Student: The target is a bacterial DUF2185 domain-containing protein: MFGIFKKKEVEWPFDQPKNCAVFTIRQIIEGECPIQVVYHDLEDDGWQFVSNIEYTMEDAKLVGFEEITKIDPTVFEVAKIEPGYHAWRNKVGDKWTITKTPNNWGQIRVMSSKASQIEK

The starting nanobody, numbered sequentially along its chain, is: EVQLVESGGGLVQPGGSLRLSCAASGFTFSFYSMSWVRQAPGKGLEWIGRIYPGGRTKYNPSLESLVTISRDNSKNTLYLQMNSLRAEDTATYYCARRSGFFRGAKDSNGEEVWGQGTTVTVSS

In silico complex, binder last:
């Protein structure tokens, strides 16, 4: 009787769907460096997966959320960080440290830009 | 040079619909959050909504049932669909590239960029 023995389906613990686009860097996708920093953004409940290397906008990649978890399943350990926080570690295998991410300074700062344009 | 150019404004009758476009150039459009904001004559700026790189949207709750923001990354274009327009929707409509989208990049400047606006007039 098979009724007691079941394959456990992996529960998806993140607050965004598996096919949601998330940010990472080329170096992680290509296996050059590990995931060392995970941001959970307050603005859109979004997620970013990066490393402790110097990278630029040229390195940025948007990939499916599930793809990141296949590259490094240890990111499941930080699935519960609240929006506005990030998790970081010095190397794979270290415990994650949770730190509040400095916020952007407000929702919309449109008046300063428009004031500058008008004054010209 | 980073540029945003809105278009599609004009005169529309009450109850009508209108789609505005915002053409982006000079930056990697798909990596940035974008916003729509409007300003009615003699009034302050009113946030309409924001669309994120992954396509998720957040709206001003008072406008959520009336507007839809979308983007086409292959055309570097942001859209605002407005339905059931009323006289109080008369305004200049701006698109904006938001700051701070990709954290930790050495070369990210995080600067907000605005278009010059397109005017929508809702009049019978």
């Amino acid at each position: 009787m098979f009724g007691i023995f079941k394959k456990k389906e992996v529960e998806w613990p993140f607050d965004q769907p598996k096919n949601c686009a998330v940010f990472t860097i080329r170096q992680i996708i290509e296996g050059e460096c590990p995931i060392q920093v995970v941001y959970h953004d307050l603005e859109d409940d979004g997620w970013q997966f990066v490393s402790n290397i110097e990278y630029t906008m040229e390195d940025a990649k948007l990939v499916g959320f599930e793809e990141i978890t296949k590259i490094d399943p240890t990111v499941f350990e930080v699935a519960k960080i609240e929006p506005g926080y990030h998790a970081w570690r010095n190397k794979v295998g270290d415990k994650w440290t949770i730190t509040k991410t400095p916020n952007n300074w407000g929702q919309i700062r449109v008046m300063s830009s428009k004031a500058s344009q008008i004054e010209k | 040079e980073v540029q945003l150019v809105e278009s599609g404004g004009g005169l529309v009758q009450p109850g009508g619909s209108l789609r505005l476009s915002c053409a982006a150039s000079g930056f990697t459009f798909s990596f940035y959050s974008m916003s729509w904001v409007r300003q009615a004559p003699g009034k302050g700026l009113e946030w309409i909504g924001r669309i994120y790189p992954g396509g998720r949207t957040k709206y001003n709750p008072s406008l959520e049932s009336l507007v839809t923001i979308s983007r086409d990354n292959s055309k570097n274009t942001l859209y605002l669909q407005m339905n059931s327009l009323r006289a109080e929707d008369t305004a200049t409509y701006y698109c904006a590239r938001r700051s701070g989208f990709f954290r930790g990049a050495k070369d990210s400047n995080g600067e907000e960029v605005w278009g010059q606006g397109t005017t929508v007039t809702v009049s019978s």

Tutor: Every structure and binding outcome here comes from prediction rather than measurement.

Student: What does F31M do in the nanobody's CDR1?

Tutor: Predicted affinity stays about the same, so F31 remains. Methionine meets the same hydrophobic target residues as phenylalanine, F23, M57, A60 and L62, which suggests that this contact does not require an aromatic ring.

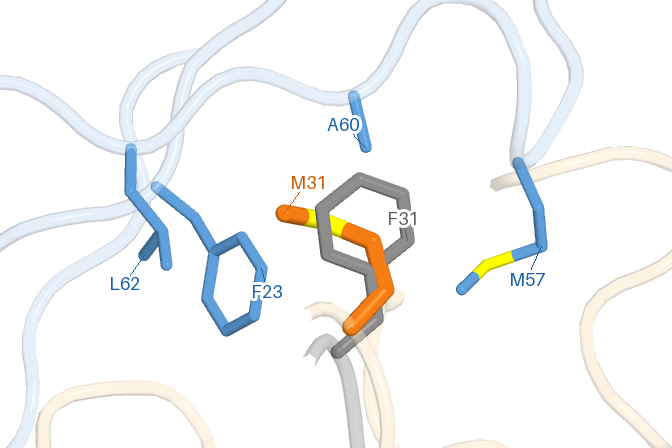
F31M is shown with the old side chain in gray, the new one in orange, and target residues F23, M57, A60 and L62 in blue. In every panel, a dashed line is a polar contact in that particular model; the text follows the consensus of the predictions, so the two can differ.

Student: And Y52N, in CDR2?

Tutor: It is predicted to boost binding and becomes the best design so far. Both residues lie against the target's D44, but a compact amide may suit that acidic loop better than a bulky ring. The binder's CDR3 also adjusts: R98 reaches target W105 and R103 hydrogen-bonds to the backbone of target P102, although F101 loses its backbone hydrogen bond to target Q48.

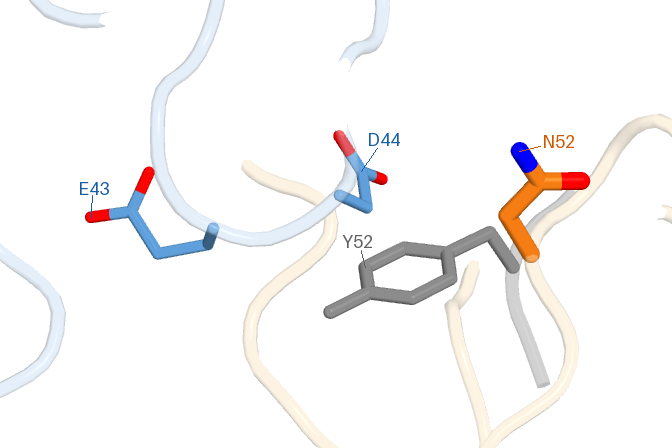
Y52N appears beside target residues E43 and D44.

Student: What happens if P53I is added next door?

Tutor: The modelled interaction is essentially unchanged, and proline stays. It only grazes the target's F23, D44 and L62, whereas isoleucine rests against F23. Lost contacts with target K114 and W105 may offset that closer fit.

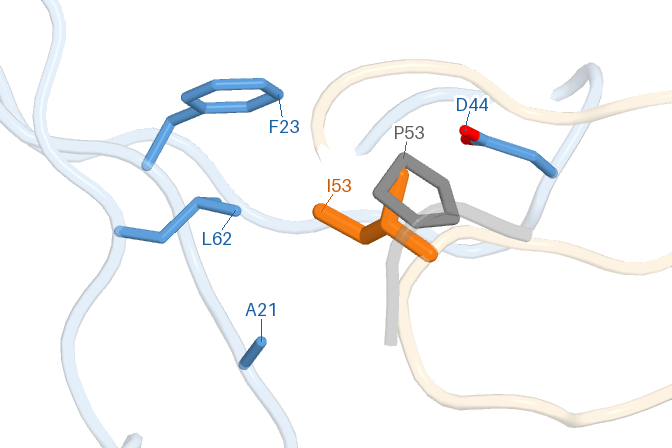
P53I is shown with target residues A21, F23, D44 and L62.

Student: How about K106G in CDR3?

Tutor: Predicted binding holds level, so the substitution is not kept. Lysine forms a salt bridge with target E54 and a backbone hydrogen bond with target Y55. Glycine makes no lasting contact, and the binder shifts. The contacts do not explain why these losses cost so little.

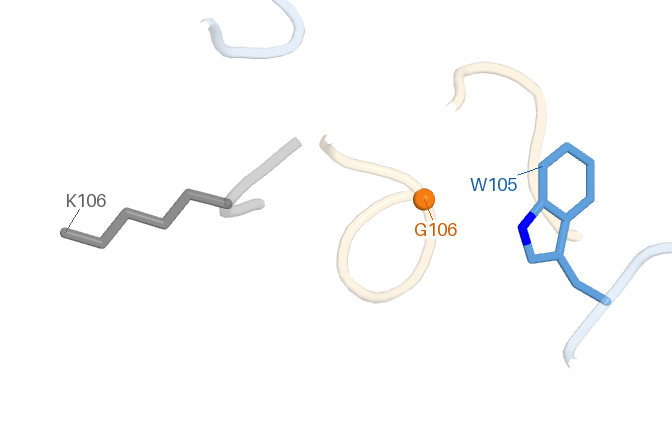
K106G is shown near target W105, with the old binder laid onto the new pose.

Student: What about R50K+R98V, spanning CDR2 and CDR3?

Tutor: Predicted affinity decreases, and both arginines stay. At binder position 50, lysine hydrogen-bonds to the backbone of target E43 but lacks arginine's salt bridge to D45. At 98, valine gives up target W105 and only brushes E43. Poorer charge pairing with this acidic loop is a plausible cause, but neither substitution can be blamed alone.

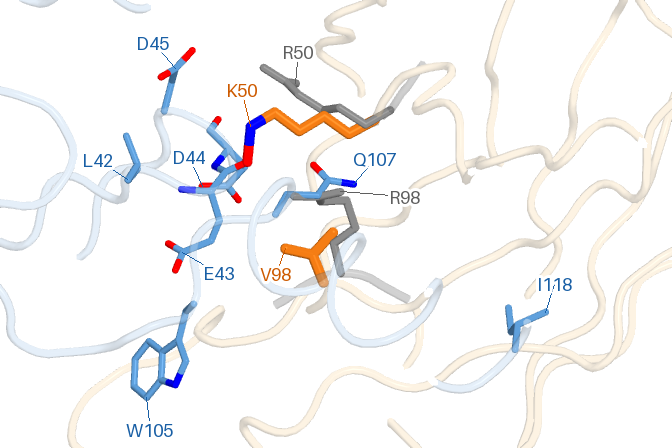
R50K+R98V is shown with target residues including E43, D44, D45 and W105.

Student: How does P53I+F102L fare?

Tutor: The modelled interaction gets stronger, making this the best design so far. Binder I53 again meets target F23. In CDR3, leucine keeps phenylalanine's contacts with target F23, Y55, M57 and A60, while dropping I25, Q48 and V50. The binder shifts, bringing its framework residues V37 and W47 against target V110. Since P53I alone makes no clear difference, F102L appears to matter, at least alongside it. Perhaps the smaller hydrophobic side chain lets the binder settle differently.

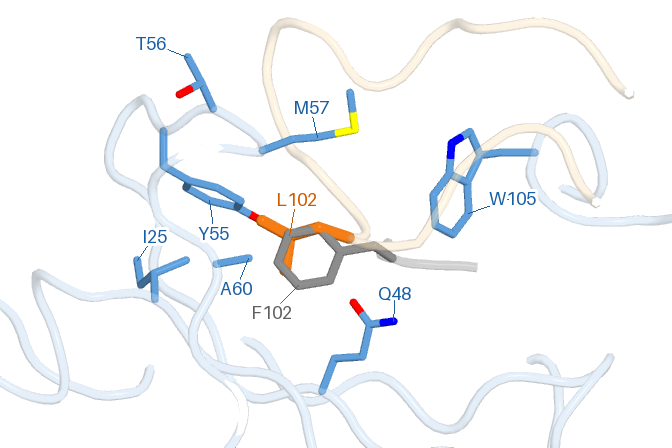
F102L is shown among target residues including I25, Y55, M57 and A60.

Student: With those carried forward, what does G54N do in CDR2?

Tutor: Predicted affinity increases, and this is now the best design so far. Glycine has no persistent partner, while asparagine lies against target C20 and A21 and hydrogen-bonds to the A21 backbone. Its amide probably suits the exposed backbone at the start of that strand.

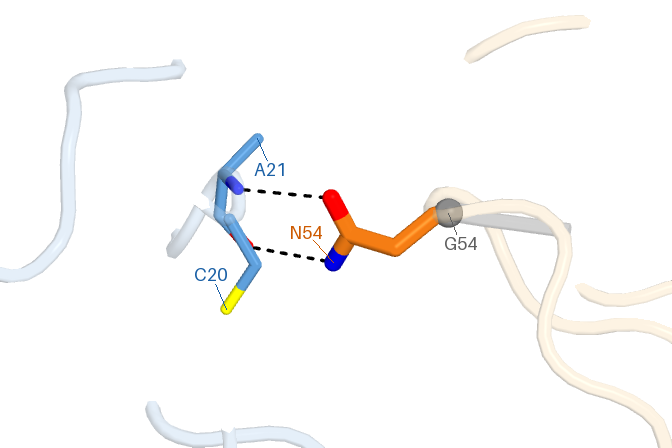
G54N appears beside target residues C20 and A21.

Student: And E112D, late in CDR3?

Tutor: There is no clear change in predicted binding, so glutamate stays. The shorter aspartate still touches target I108 but loses the salt bridge and backbone hydrogen bond to target R109. Those links seem to add little, as is common for polar contacts competing with water.

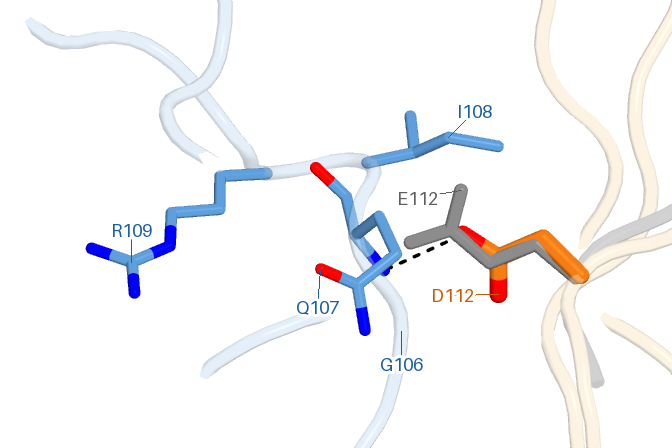
E112D is shown with target residues G106, Q107, I108 and R109.

Student: What does R103D do in the same loop?

Tutor: It is predicted to diminish binding sharply and is set aside. Arginine forms a salt bridge with target D41 and lies along Y39, Q48, T101 and W105. Aspartate keeps the backbone hydrogen bonds to target Q48 and Y55, but loses T101 and W105 and puts a negative charge near D41. The pose also moves. Repulsion and lost packing probably both contribute.

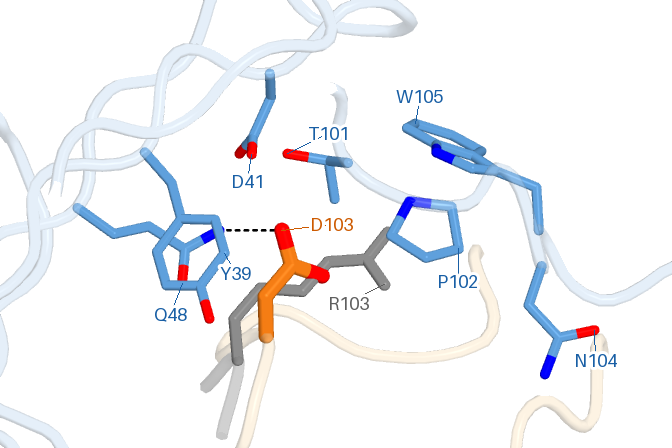
R103D is shown with target residues including Y39, D41, Q48 and W105.

Student: How about F101L, also in CDR3?

Tutor: The modelled interaction gets weaker, so F101 stays. Leucine retains target F23 and M57 and the backbone hydrogen bond to Q48, but no longer reaches A60. Nearby, binder A105 loses touch with target M57. The larger ring seems to fill this part of the hydrophobic patch better, even though leucine suits the next position.

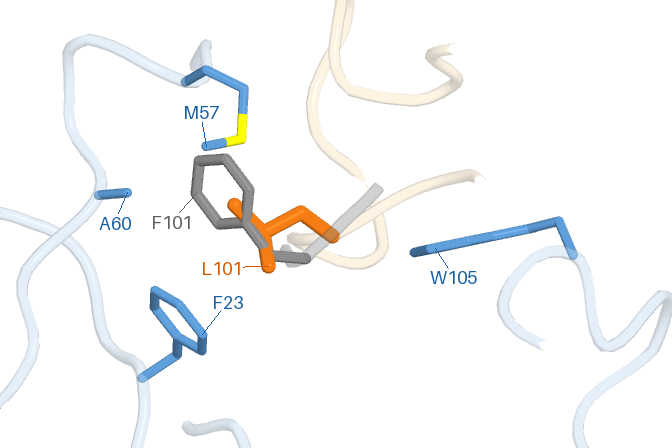
F101L appears with target residues F23, M57, A60 and W105.

Student: What comes of R98L+R103Y?

Tutor: Predicted affinity is about level with the best design so far, and neither is kept. Binder R98 by now forms salt bridges with target D41, E43 and D44. In a shifted pose, leucine trades these for backbone hydrogen bonds with target G106 and Q107 and contact with V110. Tyrosine covers much the same surface as binder R103, hydrogen-bonding to target D41 in place of the salt bridge. The gains and losses may balance.

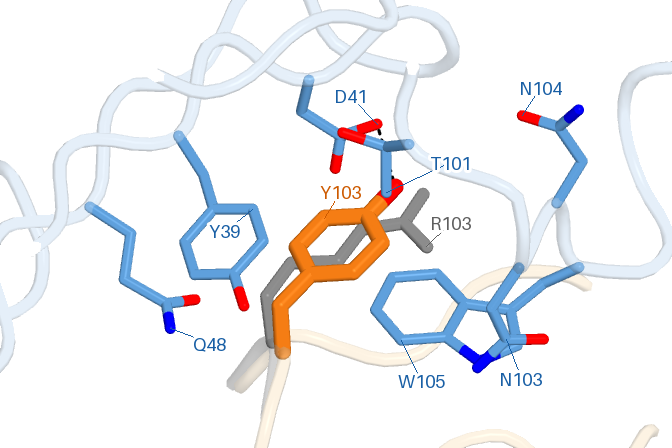
R103Y is shown in the paired design with target residues including Y39, D41, Q48 and W105.

Student: And G104D in CDR3?

Tutor: This is predicted to diminish binding, so glycine remains. It only skims target Y39 and Y55, whereas aspartate gains a hydrogen bond to Y39. However, the binder moves, and its L45, N52 and A96 lose contact with target V110, D44 and I108, respectively. The loop may need glycine's small size or flexibility, or may tolerate extra negative charge poorly.

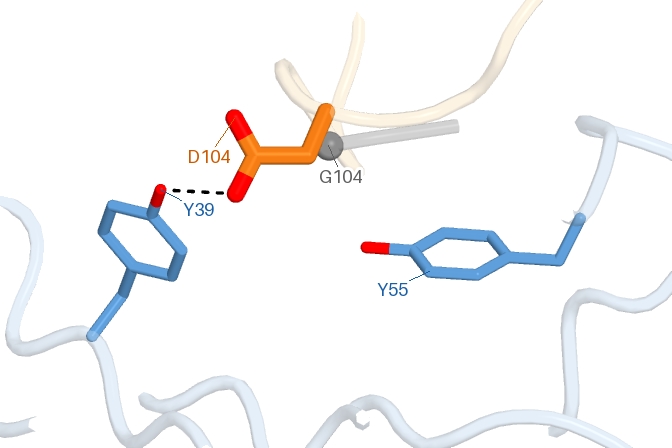
G104D appears beside target residues Y39 and Y55.

Student: What does S99R do, earlier in that loop?

Tutor: Modelled binding is much the same, and serine stays. Its hydrogen bond to the backbone of target G106 gives way to arginine resting against target W105. Other contacts come and go, apparently in an even exchange.

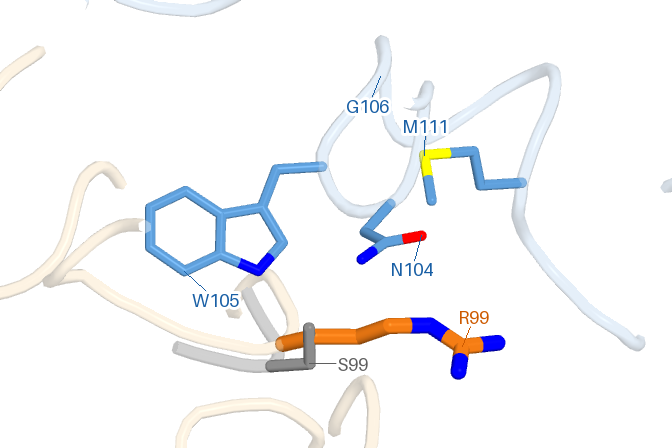
S99R is shown with target residues N104, W105, G106 and M111.

Student: What about S33N+N54Y, across CDR1 and CDR2?

Tutor: Predicted affinity decreases steeply, and the pair is dropped. Asparagine at binder position 33 loses serine's hydrogen bond to target D44. Tyrosine at 54 preserves the contacts with target C20 and A21 and adds G46, but the pose changes and binder R50 loses its salt bridge to target D45. The added bulk may disturb the fit around the acidic loop, though the two effects cannot be separated.

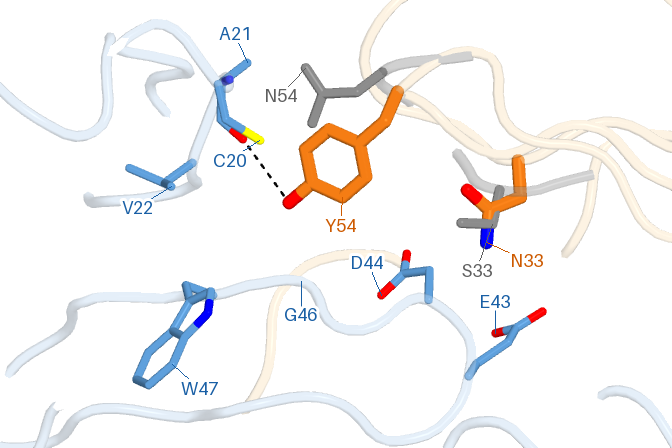
S33N+N54Y is shown with target residues including C20, A21, D44 and G46.

Student: And R103Y by itself?

Tutor: It leaves predicted binding about where it is, so arginine stays. Tyrosine keeps the contacts with target Y39, Q48, T101 and W105 and replaces the D41 salt bridge with a hydrogen bond. Taken with R103D, this suggests that the position needs reach and a hydrogen-bond donor more than a positive charge.

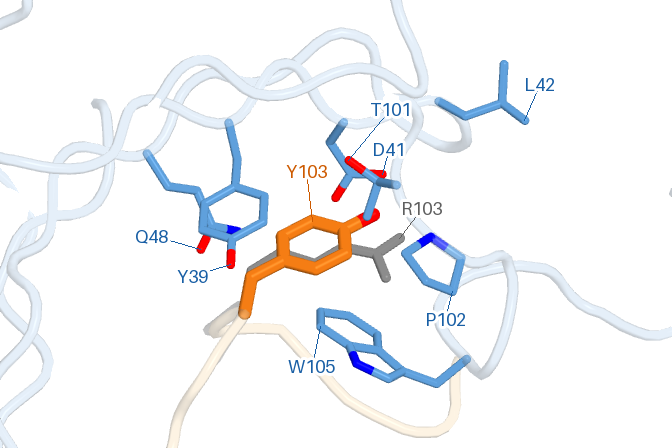
R103Y alone is shown with target residues including Y39, D41, T101 and W105.

Student: Which design is best overall?

Tutor: Y52N+P53I+G54N+F102L, which is predicted to bind far better than the start and has a confidently modelled interface: EVQLVESGGGLVQPGGSLRLSCAASGFTFSFYSMSWVRQAPGKGLEWIGRININGRTKYNPSLESLVTISRDNSKNTLYLQMNSLRAEDTATYYCARRSGFLRGAKDSNGEEVWGQGTTVTVSS

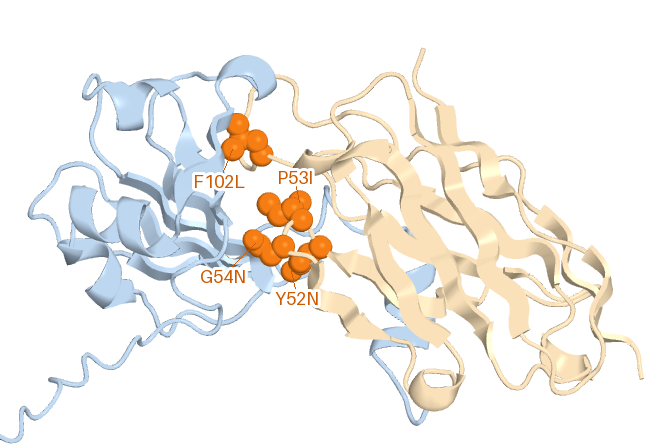
The whole final complex shows the target in pale blue and the binder in pale orange, with side chains that differ from the start as orange spheres.

Student: So what does this target want from a binder?

Tutor: The predictions favor hydrophobic side chains over the target's F23, M57, A60 and L62. On the binder, that means phenylalanine at 101, leucine at 102 together with isoleucine at 53, and phenylalanine or methionine at 31. Binder position 103 suits a long donor, arginine or tyrosine, that reaches target D41 and W105.

Around the target's acidic E43, D44 and D45, the favored design places compact polar residues, S33 and N52, alongside R50 and R98, while its N54 hydrogen-bonds to the backbone of target A21. The salt bridges from binder K106 and E112 appear dispensable.

The predictions argue against aspartate at binder positions 103 or 104, leucine at 101, and the pairs R50K+R98V and S33N+N54Y.